Client: The target is a MarR family transcriptional regulator from Pseudonocardiaceae, possibly just one domain of it: MNGNEKTGSPAAHPVVNHRMRAMLRAVGAGRGRVSCSSEPDLFIDGLSCGDQFAAHALAHQGLVRAARPGRPGELVPAVLTPAGQALVNPEQRSVA
The starting binder is a nanobody of 112 residues, numbered straight along the chain rather than by an antibody scheme: EVQLVESGGGLVQAGGSLRLSCVASGIISSNNNMAWYRQPPGNERDWVATIGYGITDVADSVKGRFTVSRDNAKNTLYLQMNSLEPEDTATYYCWDIDRQIWGQGTLVTVSS

Predicted structure:
């Protein structure tokens, strides 16, 4: 019997660098899409991010989610979870 | 534990309107990402609309006809559906994106 069942996310502080925070801001502005996979790739304004290792970390830390299910590999809109929102402090109702 | 319950579905003639509601048993806020999906008979669930932090968008097929909104004081998400067409016939589901929870669905039938 596995004593460490699927307990979900440990209470770990998110670790984001400047690049990752910029990705989060772009997603928060509605400019992000993610691929439907276990390692979602992030696209901003239709362009693949250059650091997908960082992008995958955002999804694994529960900061970014797909806005809907899709077929494997399909690009769907990305959204910030409340945890991701807390890491960016955008002005409410940014003019974008 | 949060549960979602949709209501407001029914039979309506083409060109008509309906407003769907999705009531959450827990608190939802303007920071939560919520969506509407629909499942036409014999088909997969299709995305209809999303409302969340910094985002409000609807599928192209319903743009201009459907509007998503919410009333956080009532823990309720709304879908206003106007100019309904027979192809809008489906079971409509509320989806909490952050918690990844589906509601049970409400049936909308649009007759020609």
């Amino acid at each position: 019997m596995n004593g460490n069942e699927k307990t979900g996310s440990p209470a770990a502080h998110p670790v984001v660098n400047h690049r990752m925070r910029a990705m989060l801001r772009a997603v928060g502005a509605g400019r992000g899409r993610v691929s439907c996979s276990s390692e979602p790739d992030l696209f901003i304004d239709g362009l693949s991010c250059g650091d997908q290792f960082a992008a995958h970390a955002l999804a694994h830390q529960g900061l970014v989610r797909a806005a809907r299910p899709g077929r494997p590999g399909e690009l769907v809109p990305a959204v910030l979870t409340p945890a991701g929102q807390a890491l960016v402090n955008p002005e409410q109702r940014s003019v974008a | 534990e949060v549960q979602l319950v949709e209501s407001g579905g029914g039979l309506v003639q083409a060109g008509g309107s309906l407003r769907l509601s999705c009531v959450a048993s827990g608190i939802i806020s303007s920071n939560n990402n919520m969506a509407w999906y629909r499942q036409p008979p014999g088909n997969e669930r299709d995305w209809v609309a999303t409302i969340g932090y910094g985002i409000t968008d609807v599928a192209d097929s319903v743009k201009g006809r459907f509007t998503v909104s919410r009333d956080n004081a009532k823990n309720t998400l709304y879908l206003q559906m106007n100019s309904l067409e027979p192809e809008d016939t489906a079971t409509y589901y509320c989806w909490d994106i952050d918690r990844q929870i589906w509601g049970q669905g409400t049936l909308v039938t649009v007759s020609s």
Where does the nanobody sit, and how firm is the evidence?

Consultant: The complexes are computer models, and every binding outcome here is a prediction drawn from them, not a measurement. The modelled site mixes helix, strand and loop. Its strands offer the target's Arg65, Pro77, Val79 and Leu80; nearby loops add Ala67, Arg68 and Pro69, and helices add Pro82 and Gln85. On the binder, Asn31 and Asn33 in CDR1 reach Gln85, Val79 and Leu80. In CDR2, Tyr53 lies against Gln85 and Ile55 against Val79. In CDR3, Ile97 covers Arg65 and Ala67, while Asp98 rests on Thr81 and Pro82. Framework residues Tyr37 and Trp47 contact Pro69 and Arg68.

Client: Start with CDR1: asparagine 31 to phenylalanine. Is this variant predicted to strengthen or weaken binding to the target?

Consultant: Asn31 holds the target's Gln85 through a backbone hydrogen bond. The mutation is predicted to weaken binding, so the starting design remains the baseline. The model gives no reliable placement for Phe31. A plausible reason is bulk: a large aromatic ring may not fit where the smaller asparagine lets the backbone approach Gln85.

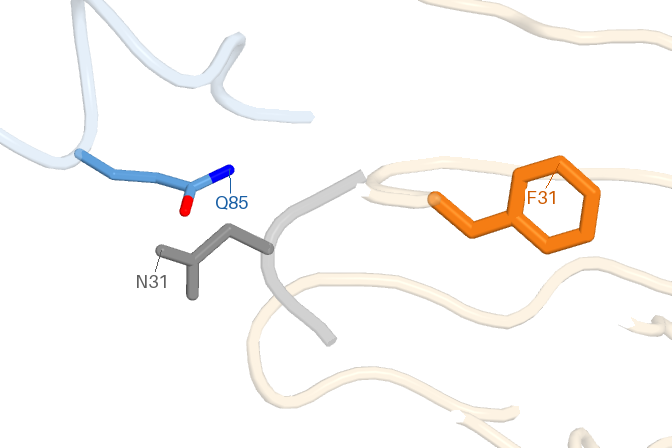
Asparagine 31 to phenylalanine, laid onto the earlier design's pose, with the old side chain gray, the new one orange and the target's Gln85 blue. Only one of the repeated predictions is pictured each time, with dashes for its possible hydrogen bonds; the text follows the consensus of the predictions, so the two can differ.

Client: Now glycine 54 to asparagine, in CDR2. Does it leave predicted binding intact?

Consultant: Gly54 has no lasting contact with the target. Yes, and the mutation is predicted to improve binding, so this variant becomes the baseline. Asn54 only grazes the target's Gly28, which is too little to explain the gain. The polar side chain may suit the loop or its surroundings, but the contacts don't settle it.

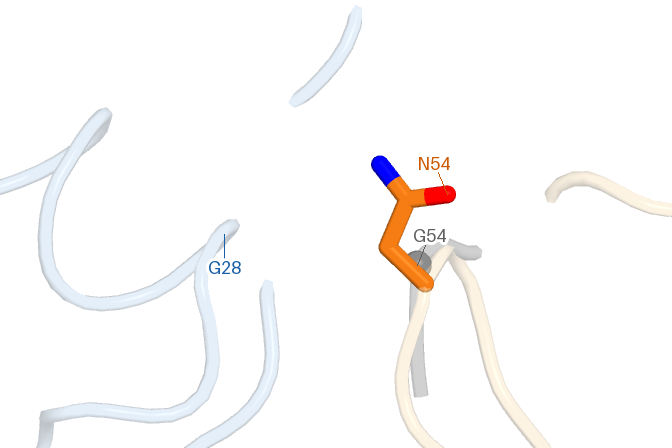
Glycine 54 to asparagine, shown near the target's Gly28.

Client: Next door, isoleucine 55 to tryptophan. What's the predicted binding verdict?

Consultant: Ile55 packs against the target's Val79, one greasy side chain on another. The verdict is unfavorable: much weaker predicted binding, and the baseline stands. Trp55 can't be placed with confidence. It is also hydrophobic, so size is the likelier problem: in this setting the larger side chain may not fit the space isoleucine fills.

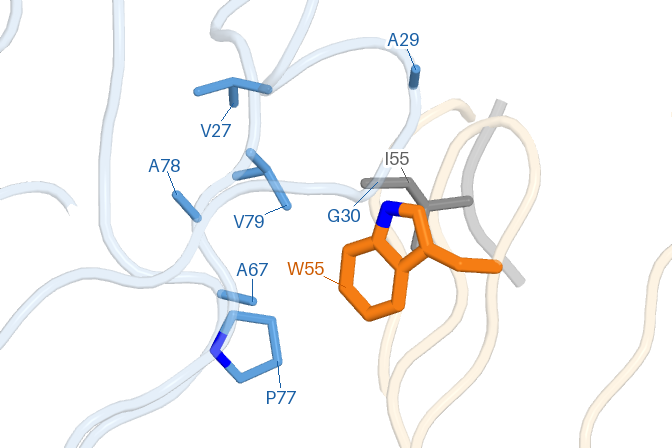
Isoleucine 55 to tryptophan, among target residues including Ala67, Pro77 and Val79.

Client: Two CDR3 mutations together: isoleucine 97 to serine and aspartate 98 to alanine. Does the pair sacrifice predicted binding strength?

Consultant: In the baseline, Ile97 packs on the target's Arg65 and Ala67. Asp98 makes a backbone hydrogen bond to Arg65 and rests on Pro82. Yes, a great deal of predicted strength is sacrificed, and the baseline is kept. Neither new residue has a dependable modelled position. Serine is smaller and more polar than isoleucine, and alanine lacks aspartate's charge; either loss could contribute, but the pair can't separate them.

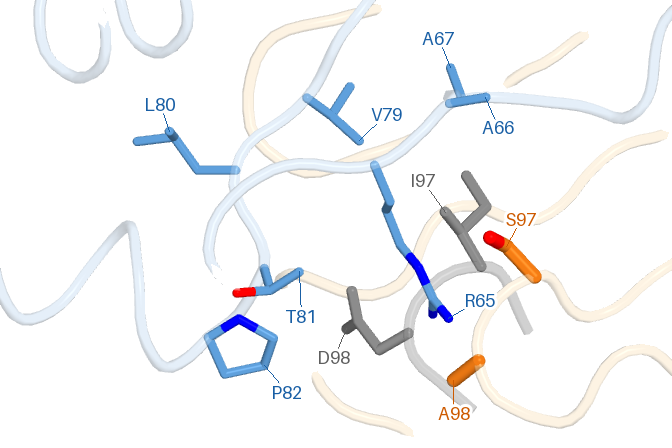
Isoleucine 97 to serine and aspartate 98 to alanine, with target residues including Arg65, Ala67 and Pro82.

Client: A triple: asparagine 33 to phenylalanine, threonine 50 to serine and tyrosine 53 to arginine. Is this variant predicted to bind more strongly than the baseline?

Consultant: Asn33 packs on the target's Val79, and its side chain hydrogen-bonds to the backbone of Leu80. Thr50 just brushes Ala67. Tyr53 packs on Gln85 and Gln92 and hydrogen-bonds to Asn89 and Gln92. No, the variant is predicted to be far weaker, and the baseline doesn't change. The model offers no trustworthy contacts for the three replacements. Phenylalanine can't replace asparagine's side-chain hydrogen bond, and arginine lacks tyrosine's aromatic ring; those are possible causes, with the blame unassigned.

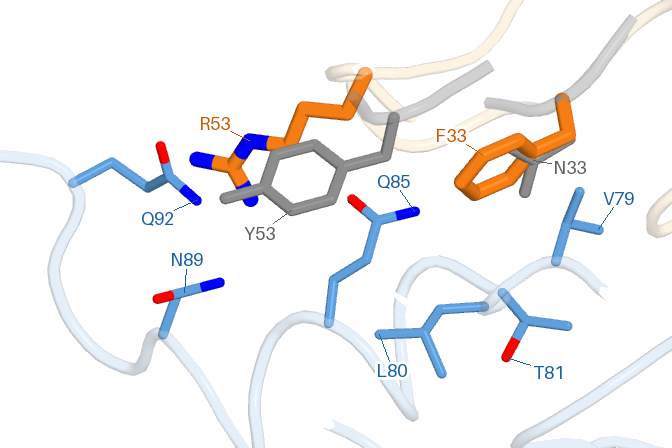
Asparagine 33 to phenylalanine and tyrosine 53 to arginine, laid onto the earlier design's pose, near the target's Val79, Leu80, Gln85, Asn89 and Gln92.

Client: Asparagine 31 to phenylalanine again, now with Asn54 present. Is it predicted to strengthen or weaken binding?

Consultant: In this baseline, Asn31 packs on the target's Gln85 as well as bonding to it through its backbone. The mutation is again predicted to weaken binding, and the baseline carries on. Phe31 still has no settled position in the model. The repeat fits the same inference: the bulky ring may disturb the close approach to Gln85, and Asn54 doesn't rescue it.

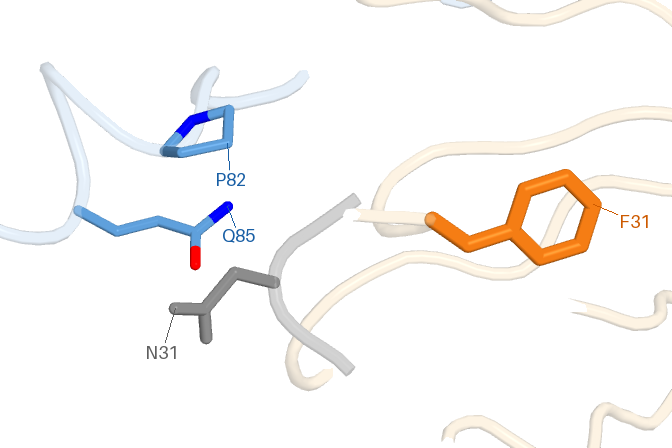
Asparagine 31 to phenylalanine in the Asn54 background, laid onto the earlier design's pose, with the target's Pro82 and Gln85.

Client: Try a smaller residue there, along with a CDR2 mutation: asparagine 31 to threonine and isoleucine 55 to proline. Does the pair leave predicted binding intact?

Consultant: Asn31 has the same two contacts with the target's Gln85, and Ile55 packs on Val79. No, the pair is predicted to impair binding severely, and the baseline stays. Neither replacement is confidently placed. Proline restricts the backbone, which may reshape CDR2, but the change at Asn31 could matter too.

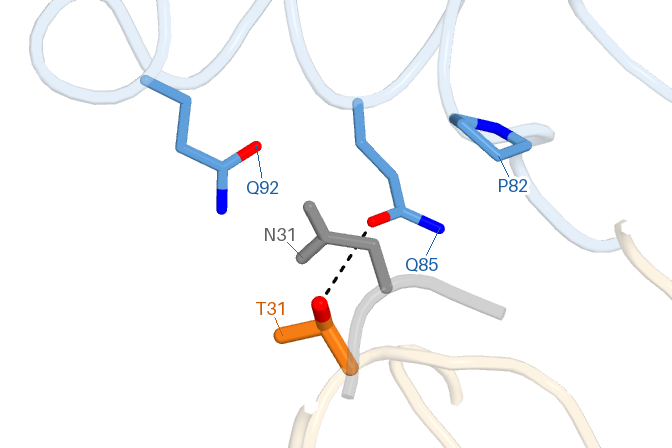
Asparagine 31 to threonine and isoleucine 55 to proline, with the target's Pro82, Gln85 and Gln92.

Client: Tyrosine 53 to serine with aspartate 98 to phenylalanine. What's the predicted verdict?

Consultant: Tyr53 spans the target's Gln85, Asn89 and Gln92 by packing and hydrogen bonds. Asp98 bonds to Arg65 through its backbone and packs on Pro82. Unfavorable: binding is predicted to be much weaker, and the baseline holds. No firm new contacts emerge. Serine is too small to cover what tyrosine covers, while phenylalanine trades a small charged side chain for a bulky ring. Either could hurt, and the model can't apportion the loss.

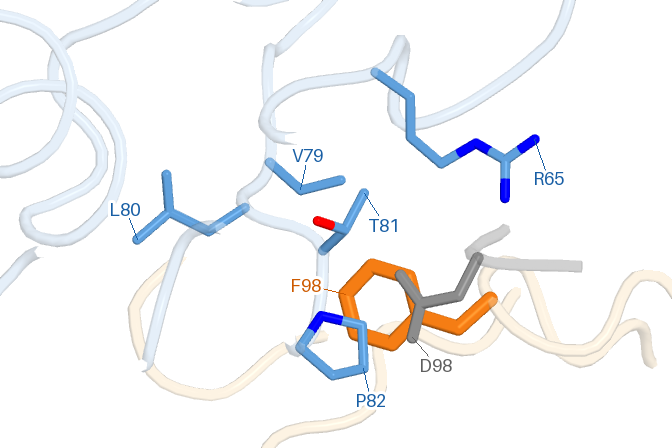
Aspartate 98 to phenylalanine, with target residues including Arg65, Leu80 and Pro82.

Client: A single mutation in CDR3: isoleucine 97 to alanine. Does it sacrifice predicted strength?

Consultant: Ile97 covers the target's Arg65 and Ala67. Yes, the predicted loss is large, and the baseline is retained. Ala97 has no well-defined modelled contacts. Alanine is still nonpolar but much smaller, so the likely cost is lost hydrophobic contact. With nothing else changed, the result points directly to position 97.

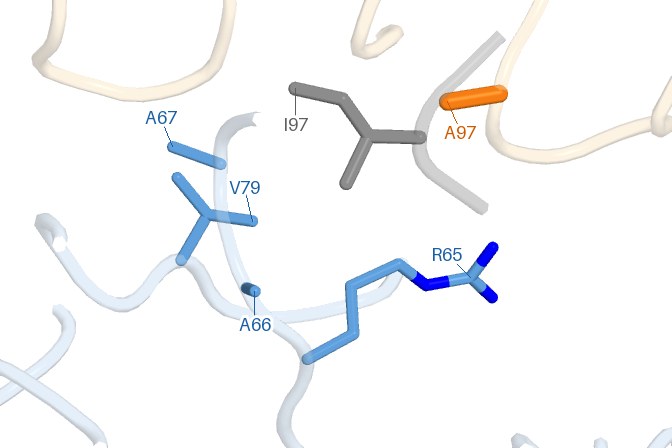
Isoleucine 97 to alanine, beside the target's Arg65, Ala67 and Val79.

Client: And its neighbor alone, aspartate 98 to glycine. Is that variant predicted to be a stronger binder than the baseline?

Consultant: Asp98 provides the backbone hydrogen bond to the target's Arg65 and packs on Pro82. No, it is predicted to be weaker, and the baseline remains. The model doesn't fix Gly98 in place. Glycine removes the side chain and makes the backbone more flexible, so both contacts may become harder to hold.

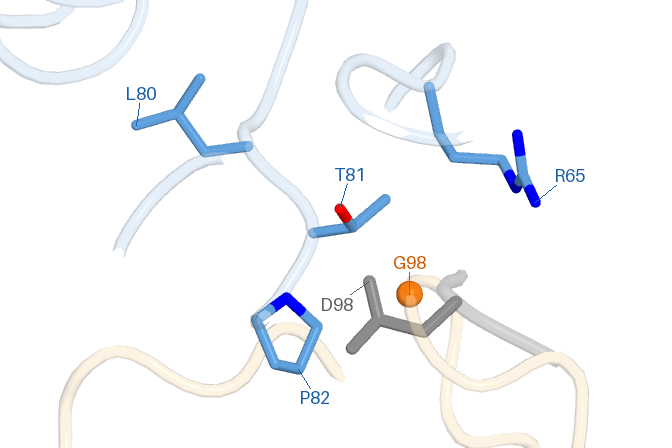
Aspartate 98 to glycine, with the target's Arg65, Leu80, Thr81 and Pro82.

Client: Another triple: asparagine 33 to aspartate, threonine 50 to asparagine and arginine 99 to phenylalanine. Is it predicted to strengthen or weaken binding?

Consultant: Asn33 packs on the target's Val79 and bonds to Leu80's backbone, Thr50 skims Ala67, and Arg99 has no lasting contact. The variant is predicted to weaken binding sharply, so the baseline is unchanged. None of the new side chains is reliably located. Putting a negative charge beside Val79 is one plausible penalty, but three simultaneous mutations prevent a firm attribution.

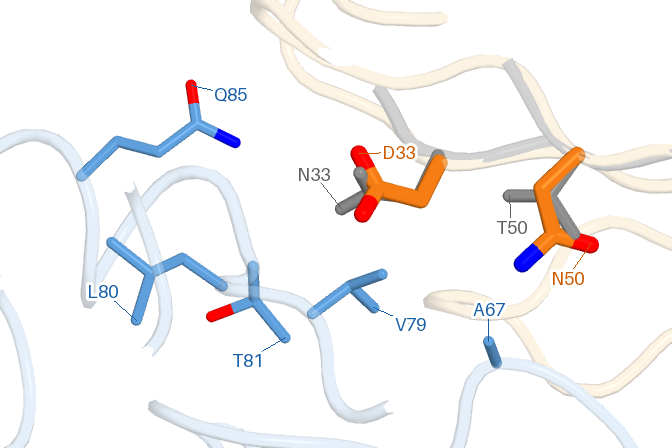
Asparagine 33 to aspartate and threonine 50 to asparagine, laid onto the earlier design's pose, near the target's Ala67, Val79 and Leu80.

Client: Isoleucine 97 to leucine with glutamine 100 to glutamate. Does this pair leave predicted binding intact?

Consultant: Ile97 packs on the target's Arg65 and Ala67; Gln100 barely meets Arg65. Yes, and the pair is predicted to improve binding, so it becomes the baseline. Leu97 keeps its packing on Ala67 and gains a backbone hydrogen bond to Arg65. Glu100 forms a salt bridge with Arg65, and the binder's unchanged Asp57 forms one with Arg68. Leucine preserves the hydrophobic bulk while glutamate supplies a charge opposite to arginine's, a likely but shared explanation.

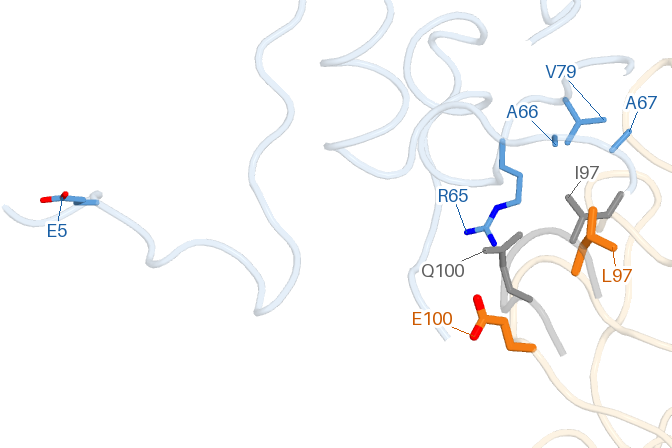
Isoleucine 97 to leucine and glutamine 100 to glutamate, with target residues including Arg65, Ala67 and Val79.

Client: Three CDR2 mutations on that: threonine 50 to valine, isoleucine 55 to tryptophan and threonine 56 to isoleucine. What's the predicted verdict?

Consultant: Thr50 packs on the target's Ala67 and hydrogen-bonds to its backbone, Ile55 packs on Pro77 and Val79, and Thr56 has no steady contact. Favorable: stronger predicted binding, and a new baseline. The binder shifts on the target. Val50 now packs on Arg68, and Trp55 on Gly30, Ala67 and Pro77; Ile56 still touches nothing steadily. Leu97 adds Val79, Asp98's backbone bonds to Gln85, and Glu100 reaches Pro82. In exchange, Asn31 loses Gln85 and Asn33 loses its bond to Leu80. The new pose may make room for tryptophan's broad hydrophobic surface, which the earlier setting did not, though the three mutations share the credit.

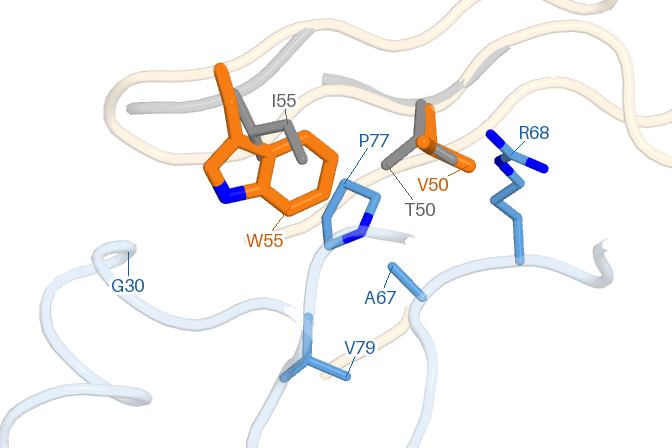
Threonine 50 to valine and isoleucine 55 to tryptophan, with the old binder laid onto the new pose and the target's Gly30, Ala67, Arg68, Pro77 and Val79.

Client: Back to CDR1 in this pose: asparagine 31 to serine. Does it sacrifice predicted strength?

Consultant: Asn31 no longer has a steady target contact. No, predicted strength is preserved at about the same level, and the baseline is kept. Ser31 makes no steady contact either. That probably explains the indifference: both side chains are small and polar, and neither is engaged with the target.

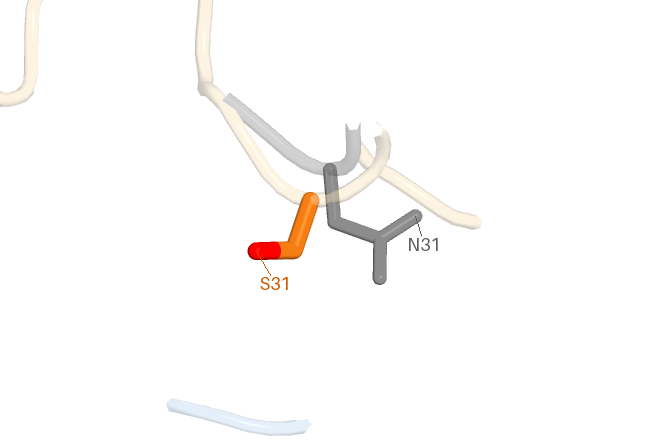
Asparagine 31 to serine, with no target residue close enough to be drawn.

Client: Asparagine 54 to valine, leucine 97 to aspartate and aspartate 98 to methionine. Is this triple predicted to be a stronger binder than the baseline?

Consultant: Asn54 lightly touches the target's Ala29 and Gly30. Leu97 bonds to Arg65 through its backbone and packs on Ala67 and Val79, and Asp98's backbone bonds to Gln85. No, it is predicted to be far weaker, and the baseline stays put. Yet the model shows plenty of contacts: Val54 packs on Gly30, Asp97 keeps the backbone bond and adds a salt bridge to Arg65, and Met98 packs on Gln85. Trp55 also gains Val79, and Asp57 packs on Arg68. These gains don't explain the decline. Losing Leu97's hydrophobic packing is one candidate.

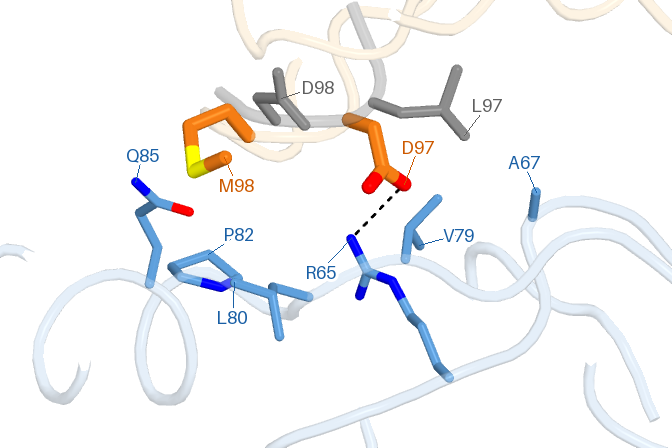
Leucine 97 to aspartate and aspartate 98 to methionine, with target residues including Arg65, Ala67, Val79 and Gln85.

Client: Then take leucine 97 to aspartate by itself. Is it predicted to strengthen or weaken binding?

Consultant: Leu97 has the same backbone bond to the target's Arg65 and the same packing on Ala67 and Val79. The mutation alone is predicted to weaken binding greatly, and the baseline is not replaced. This time Asp97 has no clear modelled position. A charged side chain is a poor substitute for leucine against Ala67 and Val79, and Arg65 nearby evidently doesn't compensate in the prediction.

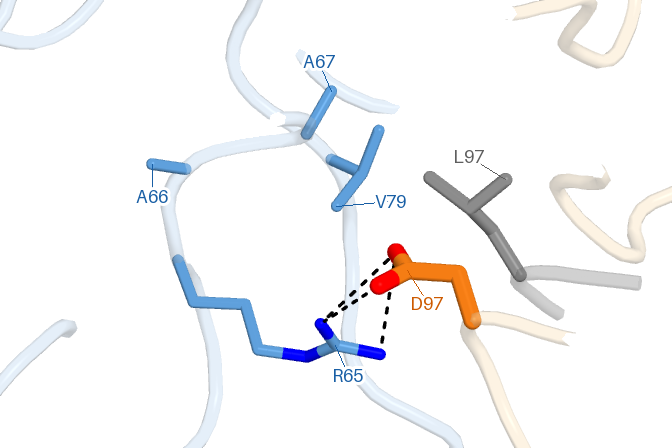
Leucine 97 to aspartate, with the target's Arg65, Ala67 and Val79.

Client: Which design is the overall best, and what does its interface look like?

Consultant: It is the variant that brought in Val50, Trp55 and Ile56, on top of Asn54, Leu97 and Glu100: EVQLVESGGGLVQAGGSLRLSCVASGIISSNNNMAWYRQPPGNERDWVAVIGYNWIDVADSVKGRFTVSRDNAKNTLYLQMNSLEPEDTATYYCWDLDREIWGQGTLVTVSS
Its predicted binding is far better than the starting design's, with moderate confidence in the modelled interface. Besides the CDR2 and CDR3 contacts already described, Asn33 packs on the target's Val79, Trp47 on Arg68 and Pro69, and Asp57 pairs with Arg68 while packing on Pro77. Framework Asp60 forms a salt bridge with Arg71.

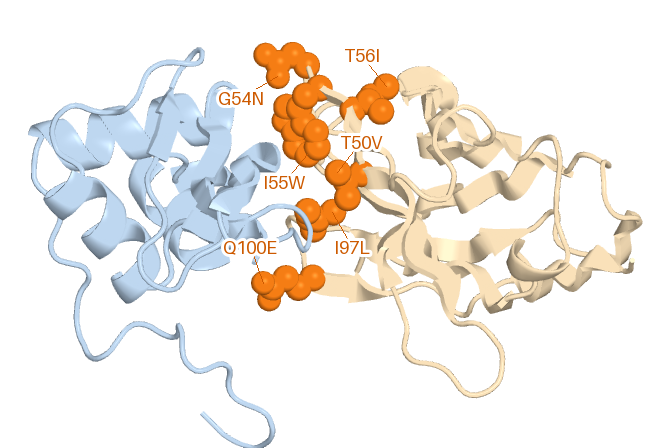
The whole final complex, with the target pale blue, the binder pale orange and the side chains that differ from the start as orange spheres.

Client: So what does this target want from a binder?

Consultant: The predictions favor a bulky hydrophobic residue at 97, against the target's Ala67 and Val79. Leucine sits in the best design, while alanine and aspartate each fail alone; serine fails in company. Around that core, they favor acidic residues facing the arginines: Glu100 toward Arg65, Asp57 toward Arg68 and Asp60 toward Arg71. Glu100 arrived with Leu97, so its own share is unknown, and Asp57 and Asp60 were never varied. Charge has to be in the right place, as aspartate at 97 shows.

Keep Asp98: glycine alone is predicted to hurt, and alanine, phenylalanine and methionine appear only in losing combinations. Tryptophan at 55 depends on context, predicted to be harmful alone in the early pose but part of a gain alongside Val50 and Ile56. Keep Asn33 too, more cautiously, since its replacements were tested only in groups. Asn54 is favored over glycine for reasons the contacts leave open. Position 31 matters while it touches Gln85, where phenylalanine is unfavorable; in the final pose, serine does about as well as asparagine.